Student: Which surface does this 73-residue minibinder cover? Its target is a response regulatory domain-containing protein from Hyphomicrobiales, possibly just one domain of it.

Target: MRVLILEDEPIIAIDLEDIVTSGHADVECVLAASIAGARRHIEDGVDFALLDINIGHDRNRSYGIAADLMERATPFCFVSSADGSVPTAFANVPFVSKPFRPAQILNALPPAA

Starting binder: MSEKELKKIKKKLKKEIEKEIYEIYKKRYGPPTDEAIEQFREIVERADKSDDKASIKFLRKFLRRLEKWFEIQ

In silico complex, binder last:
Amino acid sequence: MRVLILEDEPIIAIDLEDIVTSGHADVECVLAASIAGARRHIEDGVDFALLDINIGHDRNRSYGIAADLMERATPFCFVSSADGSVPTAFANVPFVSKPFRPAQILNALPPAA
Amino acid sequence: MSEKELKKIKKKLKKEIEKEIYEIYKKRYGPPTDEAIEQFREIVERADKSDDKASIKFLRKFLRRLEKWFEIQ
Repeated sequence: MRVLILEDEPIIAIDLEDIVTSGHADVECVLAASIAGARRHIEDGVDFALLDINIGHDRNRSYGIAADLMERATPFCFVSSADGSVPTAFANVPFVSKPFRPAQILNALPPAA
Repeated sequence: MSEKELKKIKKKLKKEIEKEIYEIYKKRYGPPTDEAIEQFREIVERADKSDDKASIKFLRKFLRRLEKWFEIQ
């Protein structure tokens, strides 16, 4: 299973990577610190994504990534400090607030099978 | 060396690794955002709940991963 992590903050990205790889034996994480990097990984194929909402100084950049994933029927979860005012198009998408604990991230992942 | 002295040395070592993580981050990335500080506190709190050997190993792994992050950027 390939998991995209879209996060530009190194502390948070590394913690997410560590949590995901510790909870799933056959997970490959691909990290992106930018929207462009995330799109390249999505083009290569991903099975799940953890998306920060605000990347750099832009406030709603990851919503385009989220829309791309929905078009592909790829499941994903937001991981963000942004208050829970997401567009109604994403109202059914799981959301984990920062700061997060490992259980919150692991519970958002697809079951290992 | 007593069990108490060994625990004090390990606690000091954990704090030294935490300081190294902060110094490398600050040097390479800049002052941490509130969101980074809050997440790092969660990381440290999780590490502190483990036995001292496991905590030190975890914090060292984190430091090495951070160094690699900055090498790739």

Tutor: It covers a target helix where nonpolar Pro10, Ile11, Ile12 and Ile14 lie among acidic Glu9, Asp15, Glu17 and Asp18, along with the loop bearing Lys98, Pro99 and Phe100. All structures and binding outcomes here are predictions, with no experimental measurements behind them.

Student: Does Y29K, in a binder loop, bring about stronger binding than the starting design's?

Tutor: Yes, stronger binding is predicted. Binder Tyr29 rests on target Pro10, whereas Lys29 has no lasting partner. The benefit may be indirect: binder Ile21 and Ile24 now reach target Ile11 and Pro10, and binder Arg28 forms a salt bridge with target Glu9. This design becomes the reference, the best so far, on which changes are made.

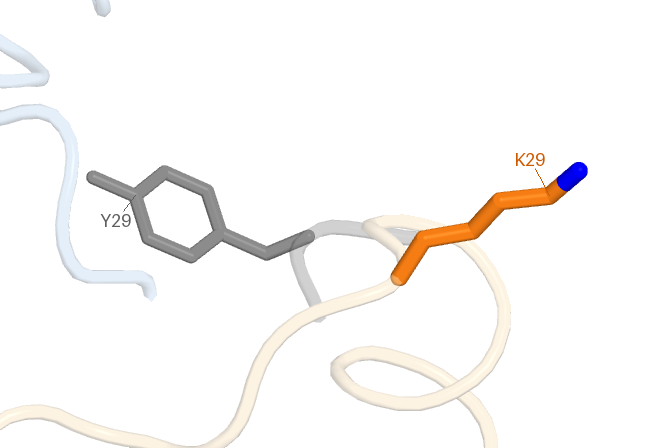
Y29K, with the old side chain gray and the new orange; target residues, otherwise blue, are too distant to appear. In every panel, a dashed line is a polar contact in that particular model; some don't hold up in repeat predictions, and the text doesn't count them.

Student: Do Y25L in helix 1 and Q73V at the tail render the binder less effective?

Tutor: Yes, far less in the prediction, which yields no reliable complex. In the reference, binder Tyr25 hydrogen-bonds to target Glu9 and binder Gln73 touches target Leu31. Leucine cannot make that hydrogen bond, but either change could be responsible.

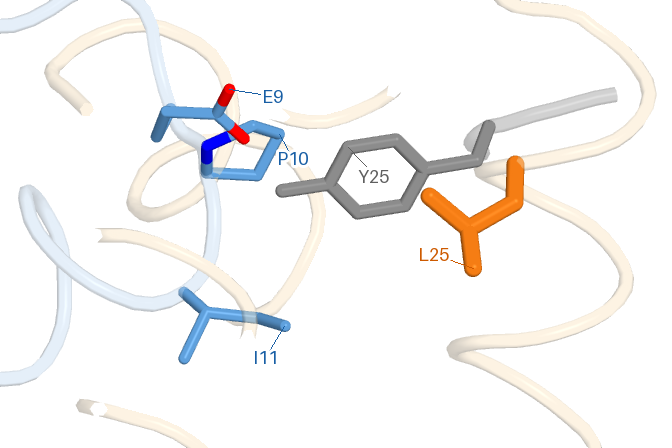
Y25L overlaid on the reference complex, beside target Glu9, Pro10 and Ile11.

Student: After E35N and Q39M in helix 2, does the binder attach better?

Tutor: No, it is expected to attach far less well. Binder Met39 keeps glutamine's packing but loses its hydrogen bonds to target Asp15 and the Phe100 backbone. Binder Asn35 trades a salt bridge with target Lys98 for a hydrogen bond to Ser81. Either loss may matter.

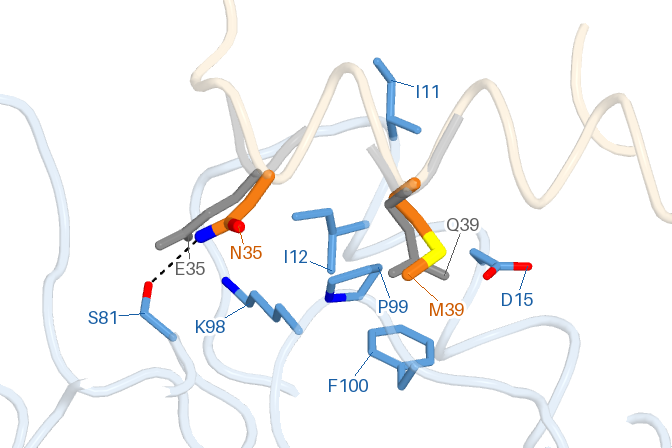
Q39M and E35N among target Ile12, Asp15, Ser81, Lys98 and Phe100.

Student: Do I21F in helix 1 and R65H in helix 3 strengthen binding?

Tutor: No, predicted binding weakens greatly, and the binder's placement becomes uncertain. In the reference, binder Ile21 touches target Ile11, and binder Arg65 pairs with target Glu17. Added bulk or lost charge could be the cause.

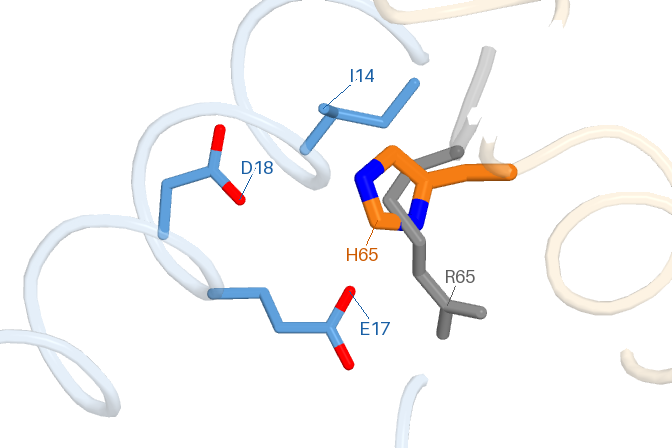
R65H near target Ile14, Glu17 and Asp18.

Student: Do E35A and R46D in helix 2 make the binder less effective?

Tutor: No, it is modelled as about equally effective, so the reference stays. Binder Ala35 gives up the bridge to target Lys98 but escapes the like charge of Asp52. Binder position 46 switches its salt bridge from target Asp15 to Arg101. Gains and losses may cancel.

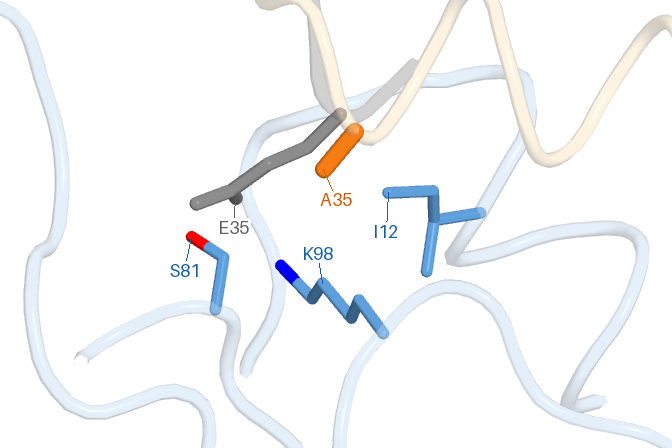
E35A beside target Ile12, Ser81 and Lys98.

Student: With W69F in helix 3, does the binder attach better?

Tutor: No, computed attachment is much poorer. Binder Trp69 spans target Pro10, Ala13 and Ile14, and the smaller phenylalanine misses Ala13. Binder Arg28 also loses its bridge to target Glu9. The broad indole ring may help seat the whole binder.

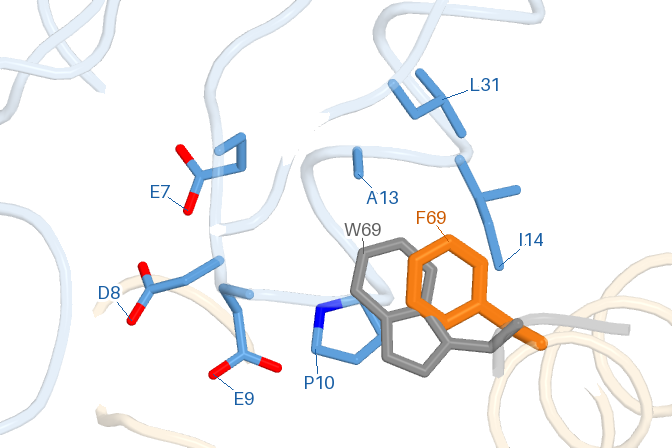
W69F facing target Pro10, Ala13, Ile14 and their neighbours.

Student: Do L66R in helix 3 and Q73M at the tail bring stronger binding?

Tutor: No, predicted binding falls sharply, with no trustworthy arrangement of the chains. Binder Leu66 lies against target Ile14 in the reference, a nonpolar setting probably ill suited to arginine, though Q73M may contribute.

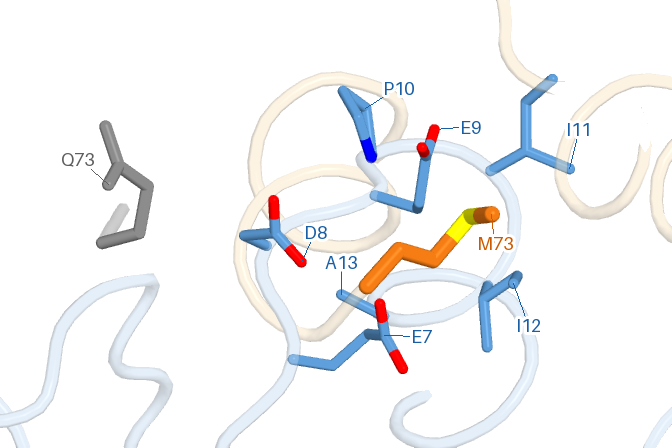
Q73M overlaid on the reference complex, with target Glu7 through Ala13.

Student: Do I43F in helix 2 and F62Y in helix 3 leave the binder less effective?

Tutor: No, the prediction is about level, and neither is kept. Binder Phe43 only grazes target Asp15, which isoleucine rests against. Binder Tyr62 retains target Ile14, adds Asp15 and replaces packing against Ile11 with a hydrogen bond to its backbone, perhaps compensating.

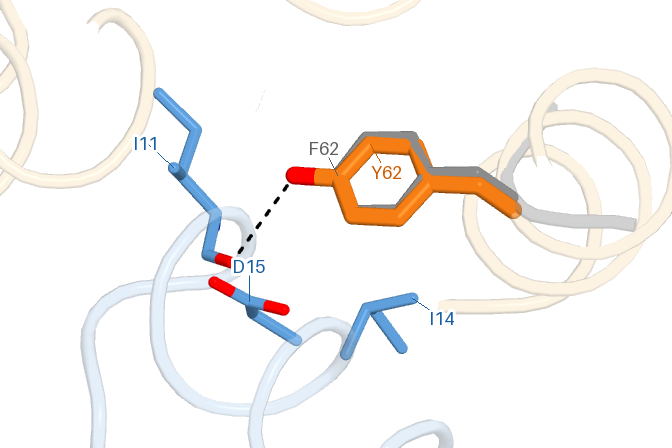
F62Y with target Ile11, Ile14 and Asp15.

Student: After E35L and R46Q, does the binder hold on better?

Tutor: No, its predicted hold is far weaker. The salt bridges to target Lys98 and Asp15 disappear, as does binder Arg28's to target Glu9. E35A with R46D is tolerated, possibly because that design gains a bridge to target Arg101 and leaves binder Arg28 in place.

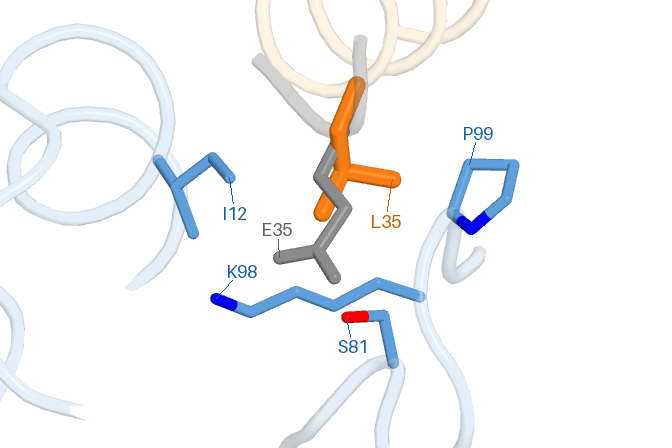
E35L near target Ile12, Ser81, Lys98 and Pro99.

Student: Does A36D in helix 2 produce stronger binding?

Tutor: No, modelled binding weakens. Binder Ala36 fits against target Glu9 and Ile12. Aspartate puts a negative charge beside that glutamate, so repulsion is the likely cost.

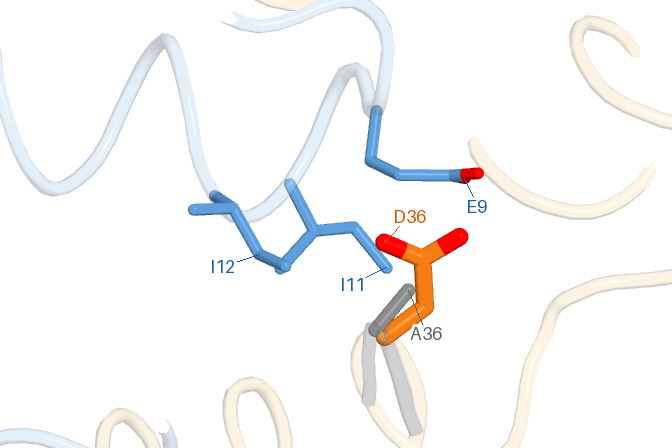
A36D beside target Glu9, Ile11 and Ile12.

Student: Does F62L render the binder less effective?

Tutor: No, it is predicted to be about as effective, and the reference stands. Binder Leu62 keeps target Ile14 and exchanges Ile11 for Asp18. An aromatic ring seems optional here.

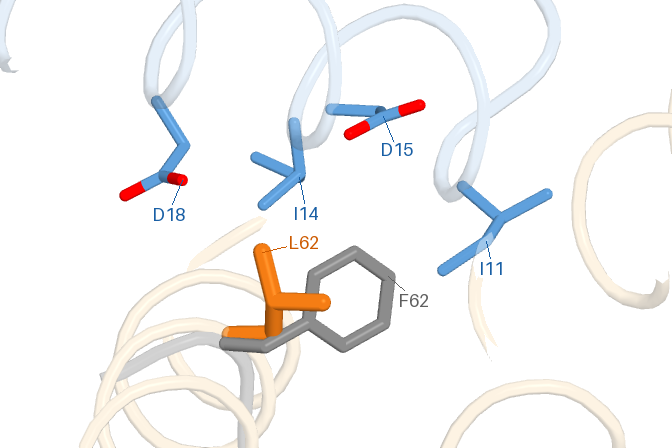
F62L with target Ile11, Ile14, Asp15 and Asp18.

Student: After E3P in helix 1 and F58R in helix 3, does the binder attach better?

Tutor: Yes, better attachment is predicted, and this design becomes the reference. Binder Phe58 merely leans on target Asp18, while Arg58 forms a salt bridge with it. Binder Lys61 moves from that aspartate to a hydrogen bond with target Thr21. Binder position 3 has no stable contact either way, so arginine is the likelier contributor, although no design separates them.

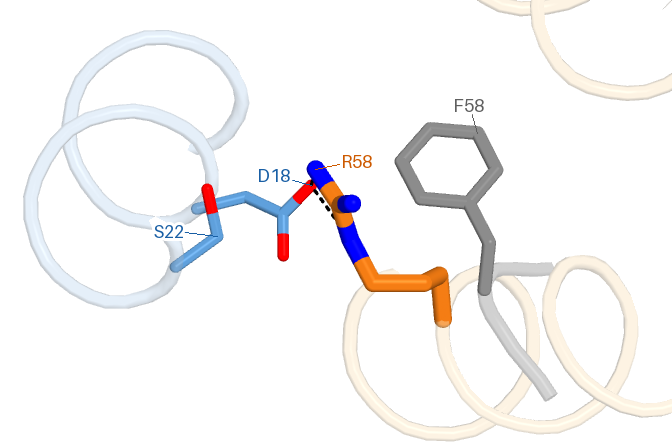
F58R near target Asp18 and Ser22.

Student: Does W69F strengthen binding in this new reference?

Tutor: No, computed binding drops steeply. Binder Trp69 here also reaches target Ala33. Phenylalanine keeps target Pro10 and Ile14 but misses both Ala13 and Ala33, suggesting that it is too small for the patch.

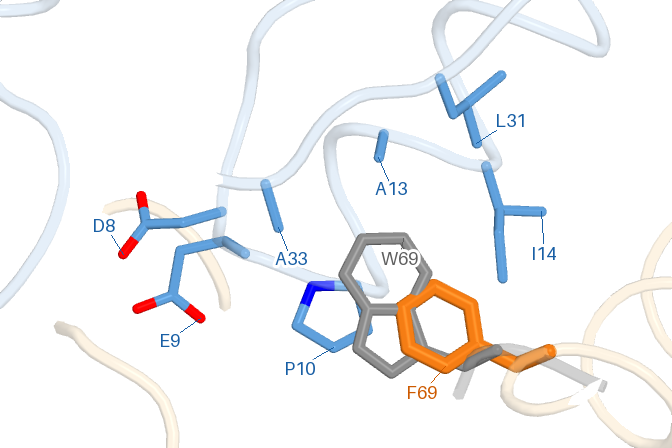
W69F with target Pro10, Ala13, Ile14, Leu31 and Ala33.

Student: Does combining K29F with W69F make the binder less effective?

Tutor: Yes, much less, by prediction. Binder Phe29 settles on target Pro10, while binder Ile21 and Ile24 lose the contacts that accompany Y29K. Binder Phe69 keeps target Ala13 this time but loses Ala33, so Ala13 alone cannot explain the preference for tryptophan. W69F is costly by itself, leaving K29F's share unclear.

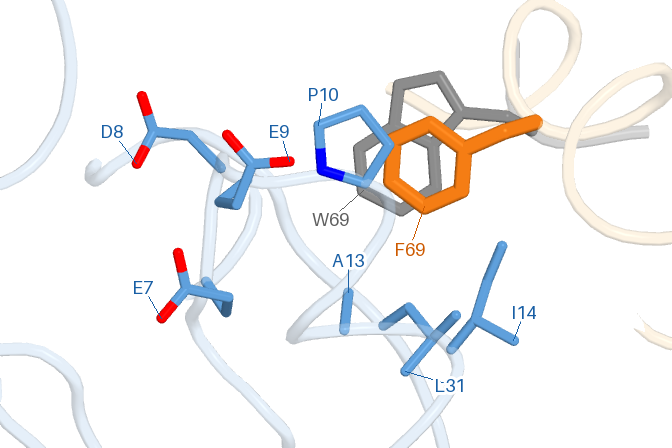
W69F near target Pro10, Ala13, Ile14 and Leu31.

Student: Does the current reference attach better after A36D?

Tutor: No, it is expected to attach less well. Binder Asp36 again sits by the like charge of target Glu9 and loses Ile12. Binder Thr33 also loses its hydrogen bonds to that glutamate, so the disturbance seems to spread.

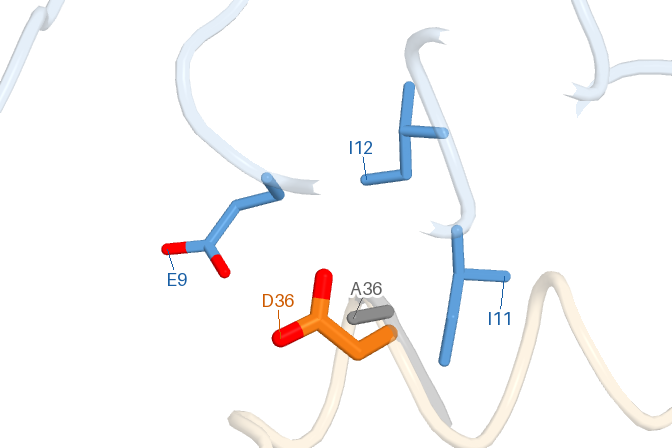
A36D with target Glu9, Ile11 and Ile12.

Student: Do A36D and W69F together bring about stronger binding?

Tutor: No, predicted binding is far weaker. Binder Asp36 faces target Glu9, binder Phe69 misses target Ala13 and Ala33, and binder Tyr25 loses its hydrogen bond. Neither change appears to offset the other.

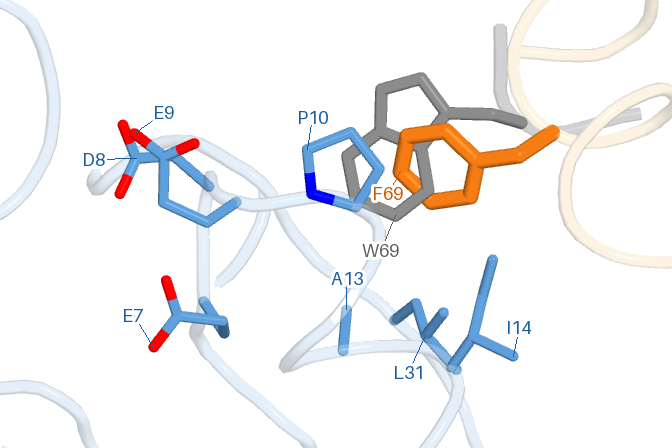
W69F beside target Glu9, Pro10, Ala13 and Ile14.

Student: Does R28Y in helix 1 render the binder less effective?

Tutor: Yes, far less effective as modelled. Binder Arg28 bridges to target Asp8 and Glu9 and lies against Pro10. Uncharged tyrosine makes no persistent contact, which suggests that this acidic loop needs a positive partner.

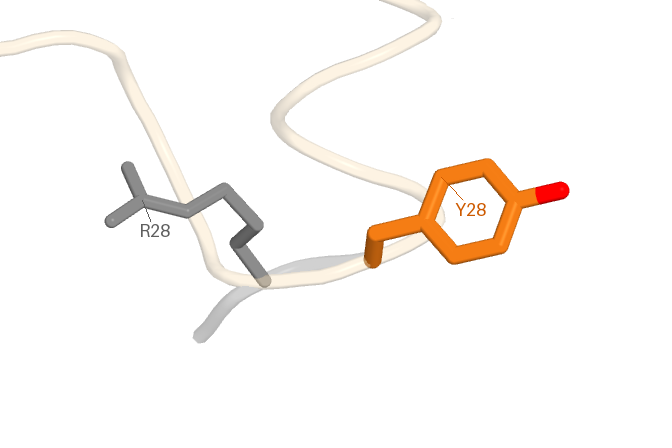
R28Y, with the old binder overlaid on the new complex and no target residue near enough to show.

Student: With R28H instead, does the binder attach better than the reference?

Tutor: No, predicted attachment is much worse. Binder His28 keeps none of arginine's contacts. Histidine is shorter and mostly neutral, so it probably lacks both the reach and the charge.

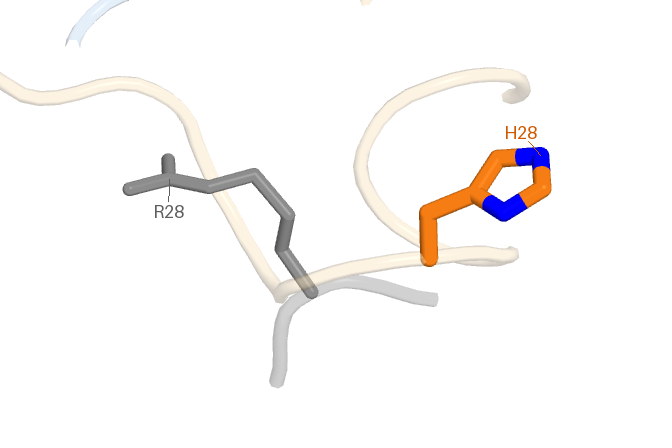
R28H, with the old binder overlaid on the new complex and no target residue within drawing range.

Student: Does Q39A bring stronger binding?

Tutor: No, computed binding weakens. Binder Gln39 nestles against target Ile12, Pro99 and Phe100, hydrogen-bonding to Asp15 and the Phe100 backbone. Alanine only brushes target Ile11 and Ile12, apparently too short to link the helix and loop.

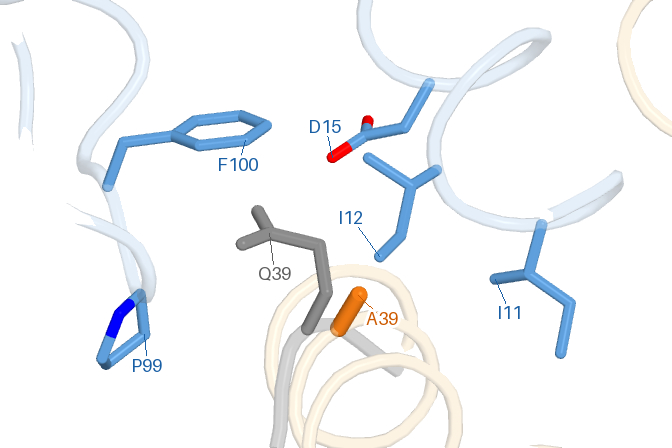
Q39A among target Ile11, Ile12, Asp15, Pro99 and Phe100.

Student: Which design is best overall?

Tutor: The one carrying E3P, Y29K and F58R. It is predicted to bind far better than the start, with a confidently modelled interface.

Final binder: MSPKELKKIKKKLKKEIEKEIYEIYKKRKGPPTDEAIEQFREIVERADKSDDKASIKRLRKFLRRLEKWFEIQ

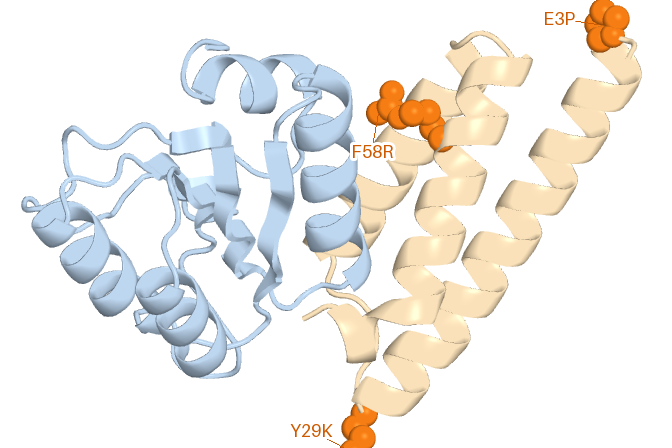
The whole final complex, with the target pale blue, the binder pale orange, and E3P, Y29K and F58R as orange spheres.

Student: What does this target want from a binder?

Tutor: The predictions favor nonpolar cover over target Pro10 through Ile14, with long positive side chains meeting the surrounding acids. On the binder, single changes most clearly support arginine at 28, broad tryptophan at 69, hydrogen-bonding glutamine at 39, and alanine over aspartate at 36. Lysine at 29 seems to help indirectly, and arginine at 58 probably suits target Asp18. Binder position 62 is more forgiving, accepting leucine or, alongside I43F, tyrosine.

They disfavor an acid beside target Glu9, a smaller ring at binder position 69, and a neutral ring at 28. Binder Ile21, Tyr25, Arg65, Leu66 and Gln73 also look safer left alone, though that evidence comes only from paired changes.